# Reshaping a nanobody against a bacterial tRNA methyltransferase

The starting design is a nanobody whose three CDRs settle around one loop of a putative bacterial tRNA (cytidine(34)-2'-O)-methyltransferase.

Target: MKIILFKPEIPQNTGNIIRTCCVTNSNLSIVTPSSFSFSQRQLKRASLDYLKFEIEKIDDLEKYLENKDNFYFFSSKAKQLYTEVDYNKDSILIFGNETSGLPDVFFKKYSDKFVTIPMKENERCLNLSNSVSIGLYEALRQNNFSF

Starting nanobody: QVQLQESGGGLVQAGGSLRLSCAASERNVNLKTMGWFRQGPGKEREFAAAISKYSGKTYYADSVKGRFTISRDNDKNTVYLQMNSLKPDDTAVYYCAADIEGGNTDPSPEGVYDYWGQGTQVTVSS

Co-folded model of the target and the binder:
């Protein structure tokens, strides 16, 4: 699996996501700019000290996705449930930043690729690292937890 | 080993209906895409219909679209093909197929199908 974070803002969320990606043999990419960066020491600590973990930087998400066919955007605005789409081992799961989520242009262009994690009727969103873990483990479940 | 068993084939008059079933021998195997192919007399095997496990997304060959309906029961690892308004050209051996570990999440004729049934004969008389 690949996780893409769109301009993440809170280092603790990204640090938790790095660890989740490491233990599931998943890749992590970040759409730049982000408000922070990780040193090699911080990456090693987040990735369990003994794992090499590299973060790909993406400067243009739409261009990156031009040759991809299985990707989903996670947004509370979507009607399609995250469990009601088909994931493969190379699926790309895309999450918005902590304050503004994903730009409306992506919803307009990729509307059939938008999925939601169901929540009780309220205006609060899940923490970014929790949303990533929930989405990633559904995709892994559909692929028999094959790491 | 997963074995696919088709049933429901037979002889039917043109304009009639049949319902095919295909059950997997193992209920604990994760069959992702399941589908139906057919081979008419003197013809190559061709795609008829397929359905995905999680989205329920379907894909139909143009020749059967609007007349055939594919469905599945995930708890039973069983796929169904409801065939209505049958034509003599629908006469074929119908094969059940399934994809377990495919990289293809969309049901399509180009998909990789790992398991195949023995086939069931459908004959449509005029």
């Amino acid at each position: 699996m690949k996780i893409i974070l769109f301009k993440p803002e809170i280092p603790q969320n990204t640090g938790n996501i790095i660890r989740t990606c490491c233990v599931t043999n998943s890749n992590l990419s970040i759409v730049t700019p982000s408000s922070f960066s990780f040193s090699q020491r911080q990456l090693k600590r987040a990735s369990l000290d003994y794992l090499k973990f590299e973060i790909e930087k993406i400067d243009d998400l739409e261009k990156y996705l031009e040759n991809k066919d299985n990707f989903y955007f996670f947004s509370s605005k979507a009607k399609q449930l995250y469990t009601e789409v088909d994931y493969n081992k190379d699926s790309i799961l895309i999450f918005g930043n902590e304050t503004s989520g994903l730009p409306d242009v992506f919803f307009k262009k990729y509307s059939d690729k938008f999925v939601t994690i169901p929540m009780k009727e309220n205006e609060r969103c899940l923490n970014l690292s929790n949303s990533v873990s929930i989405g990633l483990y559904e995709a892994l479940r559909q692929n028999n937890f094959s790491f | 080993q997963v074995q696919l068993q088709e049933s429901g084939g037979g002889l039917v008059q043109a304009g009639g209906s049949l319902r095919l079933s295909c059950a997997a021998s193992e209920r604990n195997v994760n069959l992702k895409t399941m589908g139906w192919f057919r081979q008419g007399p003197g013809k190559e095997r061709e795609f008829a219909a397929a359905i995905s496990k999680y989205s329920g997304k379907t894909y139909y060959a143009d020749s059967v679209k609007g007349r055939f309906t594919i469905s599945r029961d995930n708890d039973k690892n069983t796929v169904y093909l409801q065939m209505n308004s049958l034509k003599p050209d629908d006469t074929a051996v119908y094969y059940c197929a399934a994809d377990i570990e495919g990289g293809n999440t969309d049901p399509s004729p180009e998909g990789v199908y790992d398991y195949w049934g023995q086939g069931t004969q459908v004959t449509v008389s005029s």

Numbering is sequential along each chain. CDR1 meets target Tyr87 and Gln142 to Asn144, CDR2 gathers around Asp86, and CDR3 reaches Asn70 and Asn88. All structures and effects here are computed predictions of the interface, not measurements. Each variant is compared with the baseline, the best design so far.

## K32E + G103L

Binder Lys32 hydrogen-bonds to target Asn143 and the Tyr87 backbone, while Gly103 bonds through its backbone to Asn88. The pair is predicted to destabilize the complex severely, leaving no reliable pose. Glutamate cannot replace lysine as a hydrogen-bond donor, a plausible cause, though leucine may contribute.

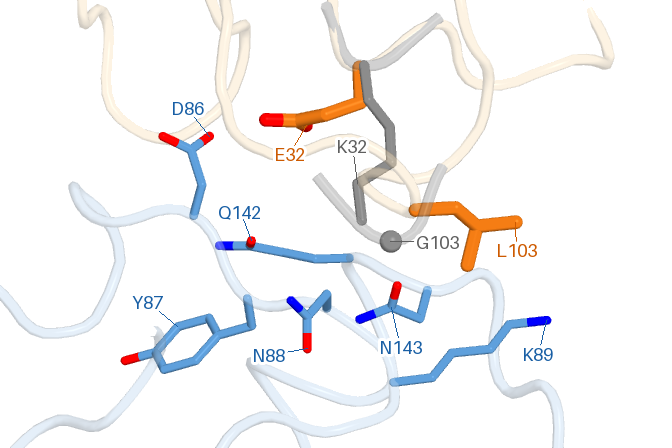
K32E and G103L laid onto the baseline pose near target Tyr87, Asn88 and Asn143, with old side chains gray, new ones orange and target residues blue. Here and below, any dashes link polar atoms that lie close in one sampled model; the discussion ignores those that don't recur across predictions.

## Y54F + G103P

Binder Tyr54 rests against target Gln142 and bonds through its backbone to Asp86; Gly103 bonds to Asn88. The modelled interaction is essentially unchanged, and the baseline stays. Phenylalanine keeps both contacts, suggesting the hydroxyl is dispensable. Proline only grazes Asn88, but the backbone of binder Asn104 picks up a bond there.

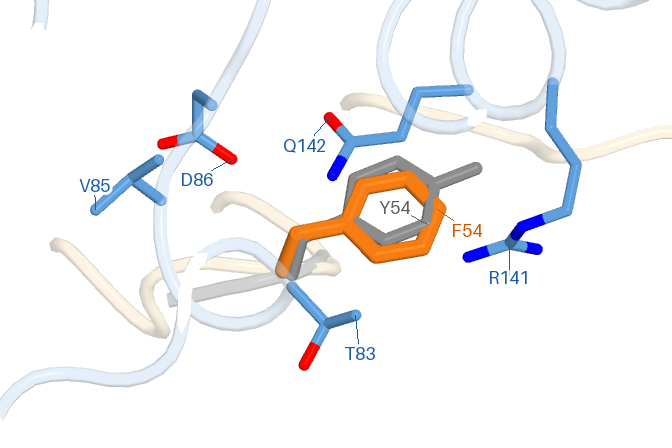
Y54F beside target Asp86, Arg141 and Gln142.

## K32Y + S52K + K53I + Y54K

Binder Lys32 bonds to target Tyr87 and Asn143. Ser52 and Tyr54 bond to Asp86, which Lys53 just brushes. The predicted loss is large, with no credible docking. Lysines might seem to suit an aspartate, but this site probably depends on fit as well as charge.

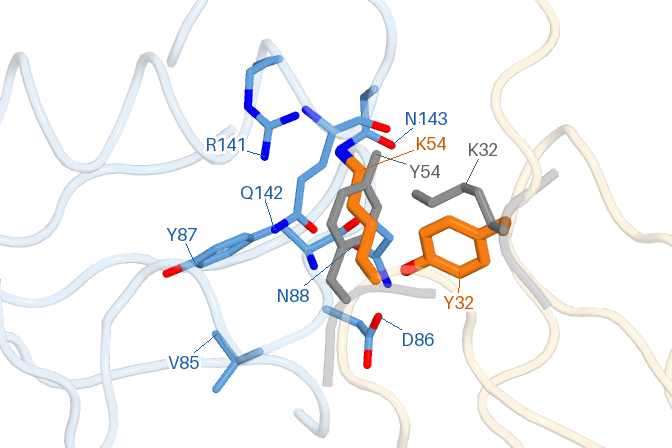
Y54K and K32Y overlaid on the baseline pose near target Asp86, Tyr87 and Gln142.

## K32R + I100R + G102F

Binder Lys32 bonds to target Tyr87 and Asn143, whereas Ile100 and Gly102 have no lasting contact. This variant is a better predicted binder and becomes the baseline.

The pose shifts. Arg32 keeps lysine's partners and adds Gln142, lying against it and bonding to both its backbone and side chain. Phe102 packs on Asp86, binder Asn104 gains a bond to Asn88, and Arg100 makes no steady contact. Arginine's multiple donors and the new ring may both help.

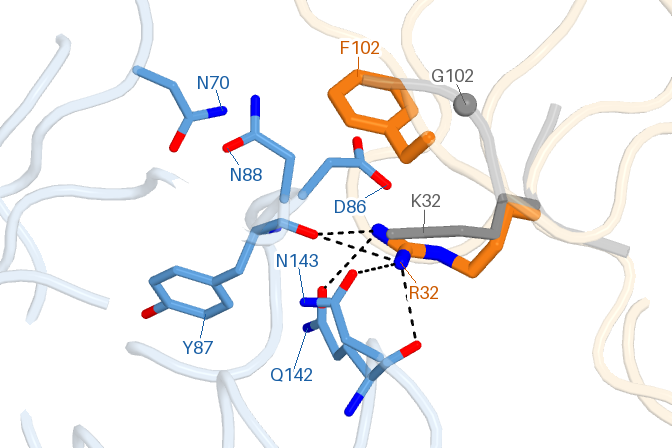
K32R and G102F among target Asp86, Tyr87, Gln142 and Asn143.

## N104K + P109G

Binder Asn104 bonds to target Asn88, and Pro109 lies off the interface. The modelled interaction gets stronger, so both mutations are carried forward. Neither new residue holds a steady target contact, so the contacts leave this gain unexplained.

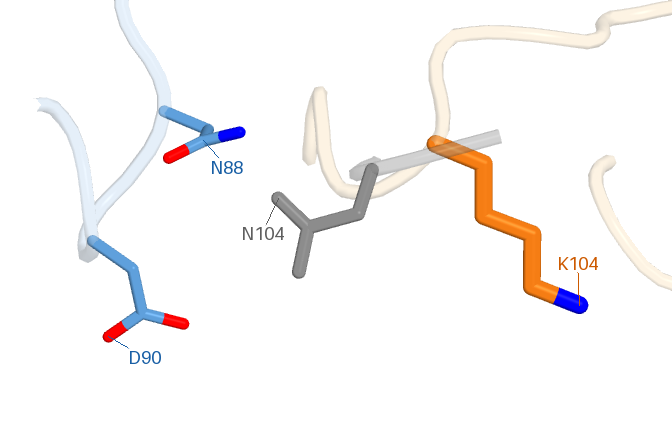
N104K near target Asn88 and Asp90.

## S52T + S55N + F102W + G103S

Binder Ser52 and Ser55 bond to target Asp86, Phe102 now covers Asp86 and Asn88, and Gly103 skims Asn88. The result is a much poorer predicted binder. Thr52 keeps its bond, Ser103 stays peripheral, and Trp102 extends to Asn70 and Tyr87, but Asn55 retains only its backbone bond. Losing the serine hydroxyl, or accommodating tryptophan, may outweigh the extra packing.

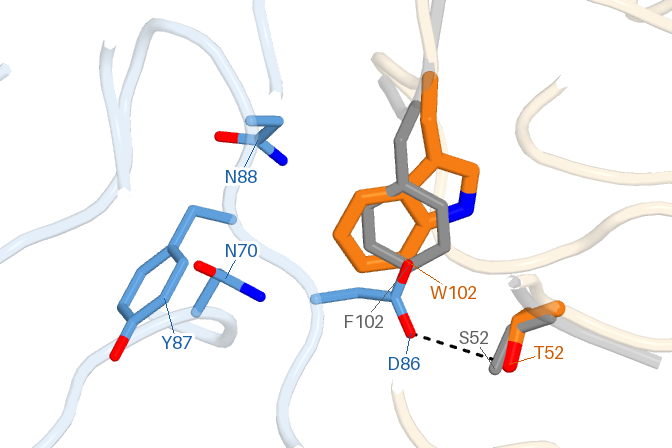
F102W and S52T around target Asn70, Asp86, Tyr87 and Asn88.

## N30S + P107G

Binder Asn30 bonds to target Asn144 and the Gln142 backbone; Pro107 has no steady partner. The predicted loss is large. Ser30 makes neither bond, and binder Arg32 stops packing on Gln142. Serine is probably too short, though glycine could also loosen CDR3.

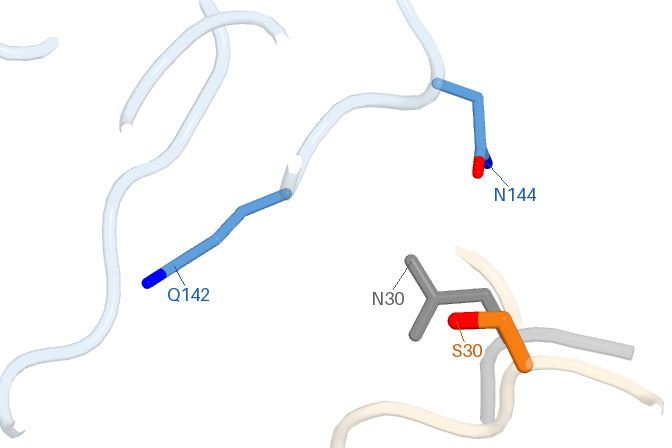
N30S beside target Gln142 and Asn144.

## N28T + G56K + G103Q + T105S

Binder Asn28 and Gly56 make no persistent contact, Gly103 grazes target Asn88, and Thr105 now leans on Asp69. Together the mutations are predicted to stabilize the complex, giving a new baseline.

Ser105 hydrogen-bonds to Asp69, and Gln103 lightly touches Asn88 and Lys89. Thr28 and Lys56 remain off the interface, while binder Tyr54 loses some packing on Asp86. The hydroxyl-to-carboxylate bond is the most visible explanation, although it is not tested alone.

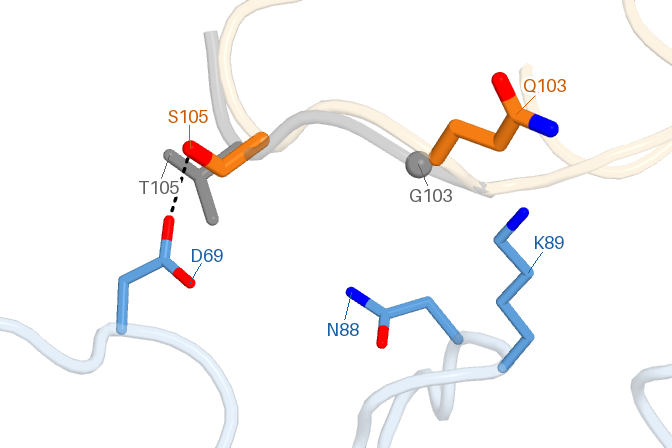
T105S and G103Q near target Asp69, Asn88 and Lys89.

## N30G + S52L + Y54D + S55A

Binder Asn30 bonds to target Gln142 and Asn144, and the three CDR2 residues all bond to Asp86. The modelled interaction gets far weaker, and no dependable pose emerges. Three hydrogen-bonding side chains disappear, and the new aspartate would likely repel Asp86.

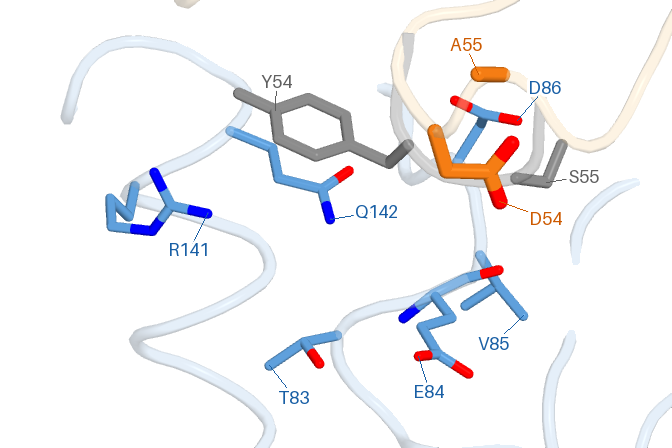
Y54D and S55A placed on the baseline pose near target Asp86 and Gln142.

## R32K + S52A + Y54F + S55V

Binder Arg32 links target Tyr87, Gln142 and Asn143, while Ser52, Tyr54 and Ser55 hold Asp86. This set is predicted to destabilize the complex greatly, and its placement is uncertain. Lys32 and Phe54 have each docked before, which casts suspicion on removing both serine hydroxyls.

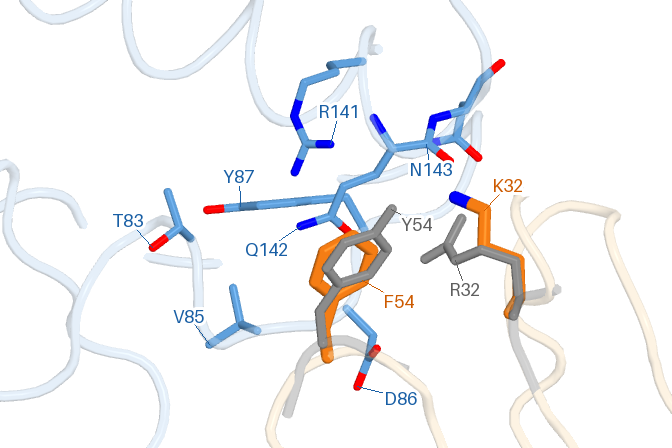
Y54F and R32K superimposed on the baseline pose near target Asp86, Gln142 and Asn143.

## N30G + Y54W + S105E

Binder Asn30 bonds to target Gln142 and Asn144, Tyr54 rests on Gln142, and Ser105 bonds to Asp69. A large predicted loss follows. Trp54 adds packing on Arg141, but Gly30 forfeits both bonds. Glu105 bonds to Asn70 while bringing its negative charge close to Asp69. That repulsion and the missing amide are both likely costs.

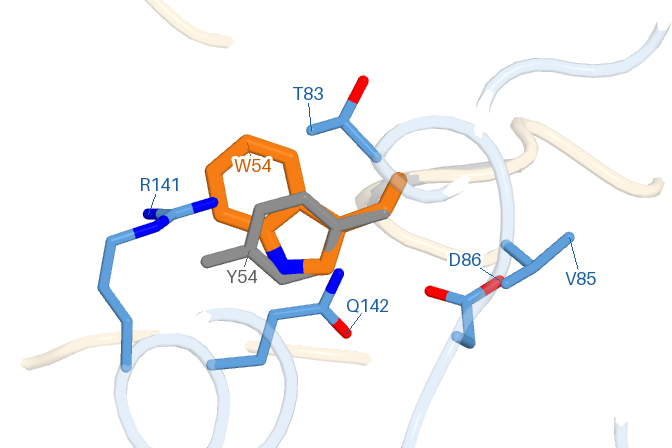
Y54W beside target Asp86, Arg141 and Gln142.

## N30R + Y54R + S55T + F102V

Binder Asn30 and Tyr54 contact target Gln142, Ser55 bonds to Asp86, and Phe102 covers Asp86 and Asn88. The variant is a far poorer predicted binder, without a trustworthy pose. Replacing an amide and two rings may disturb too much, and Arg54 could also be repelled by target Arg141.

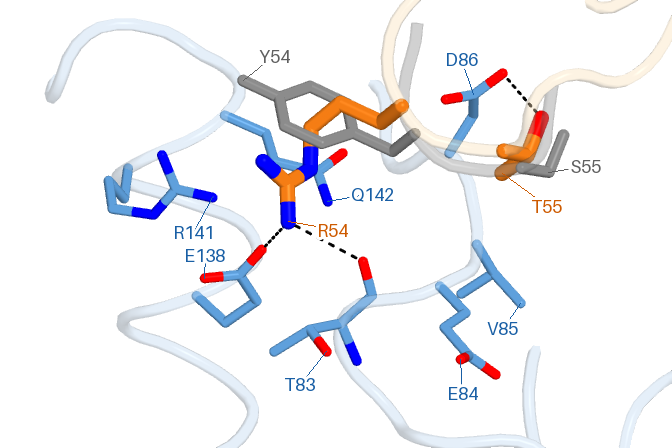
Y54R and S55T set onto the baseline pose near target Asp86, Glu138 and Arg141.

## Y54I + F102V + S105T

Binder Tyr54 packs on target Gln142, Phe102 lies on Asp86 and Asn88, and Ser105 bonds to Asp69. The modelled interaction gets much weaker. Ile54 touches Glu84 through Asp86 as well as Gln142, and Val102 keeps its partners, but Thr105 loses the Asp69 bond. That may matter, and branched side chains may fit these surfaces less well than flat rings.

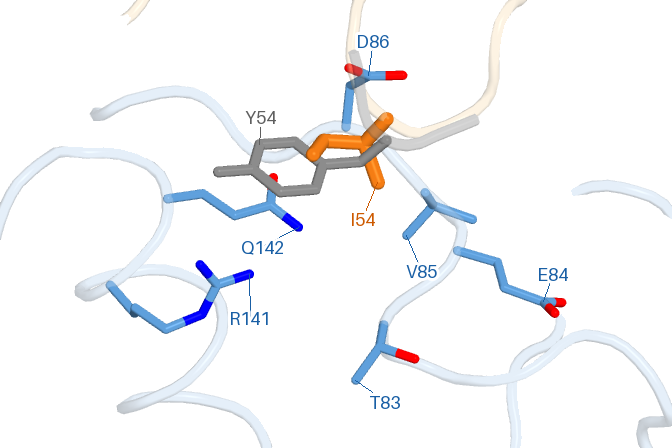
Y54I against target Glu84, Val85, Asp86 and Gln142.

## S52R + Y54F + S55A + F102G

All four binder residues contact target Asp86, the serines through their hydroxyls. The predicted loss is again large. Arg52 merely packs on Asp86, Ala55 touches Val85 and keeps only its backbone bond, and Gly102 hardly reaches Asn88. Phe54 preserves its contacts. Binder Arg32 gains a salt bridge to Asp86 but stops packing on Gln142, apparently a poor substitute for two hydroxyls and a ring.

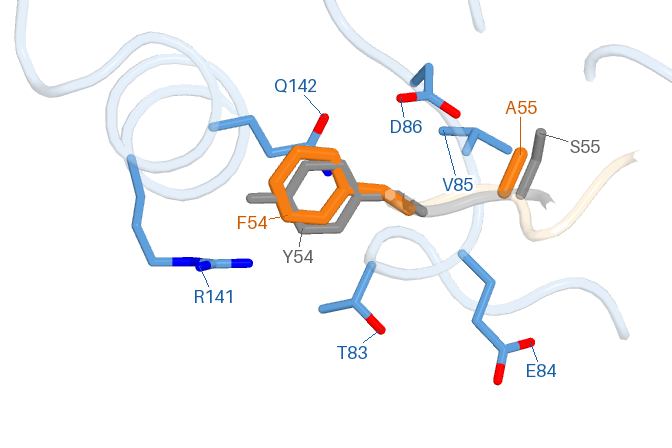
Y54F and S55A near target Val85, Asp86 and Gln142.

## R32K + F102Q

Binder Arg32 bonds to target Tyr87, Gln142 and Asn143, and Phe102 packs on Asp86 and Asn88. These mutations are predicted to destabilize the complex sharply. Lys32 holds only Asn143 and the Gln142 backbone, and Gln102 makes no steady contact. This supports the value of the arginine and phenylalanine together, without separating their shares.

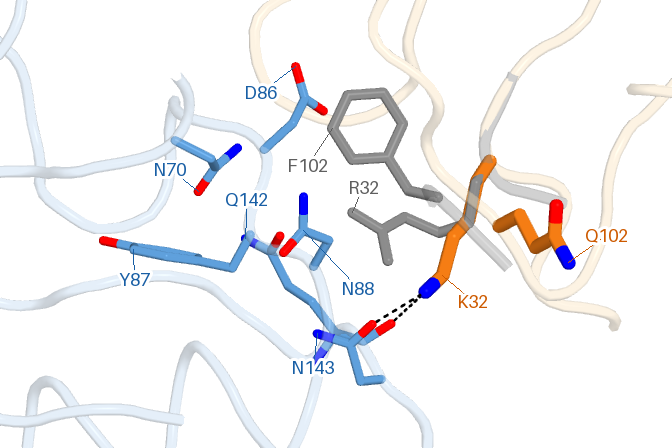
R32K and F102Q among target Asp86, Asn88, Gln142 and Asn143.

## What the target wants

The best design carries N28T + K32R + G56K + I100R + G102F + G103Q + N104K + T105S + P109G. It is a far better predicted binder than the start, with a confidently modelled interface.

Final nanobody: QVQLQESGGGLVQAGGSLRLSCAASERTVNLRTMGWFRQGPGKEREFAAAISKYSKKTYYADSVKGRFTISRDNDKNTVYLQMNSLKPDDTAVYYCAADREFQKSDPSGEGVYDYWGQGTQVTVSS

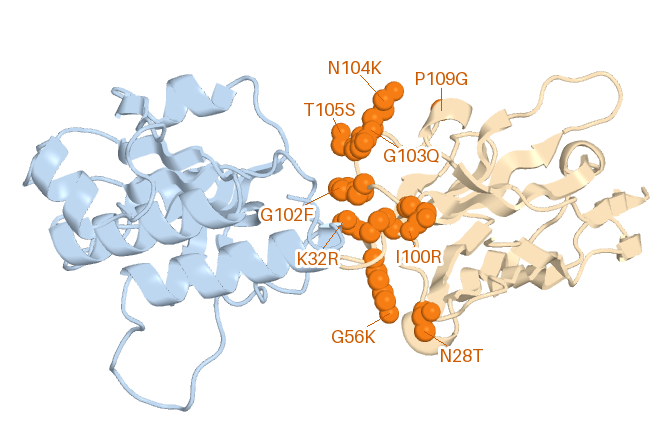
The final complex, with the target pale blue, the binder pale orange and side chains that differ from the start as orange spheres.

The predictions favor a mainly polar interface flanked by two rings. In CDR1, they favor an amide at binder position 30 for target Gln142 and Asn144, and arginine at 32 to link Tyr87, Gln142 and Asn143. In CDR2, small hydroxyl side chains at 52 and 55 suit target Asp86, with tyrosine, or possibly phenylalanine, at 54 against Gln142. In CDR3, phenylalanine at 102 covers target Asp86 and Asn88, and serine at 105 bonds to Asp69.

They disfavor shortening binder Asn30, stripping the CDR2 hydroxyls, shrinking the rings, and placing acids at 32, 54 or 105. Extra packing does not appear to repay lost hydrogen bonds. Because every variant combines mutations, these preferences remain inferences.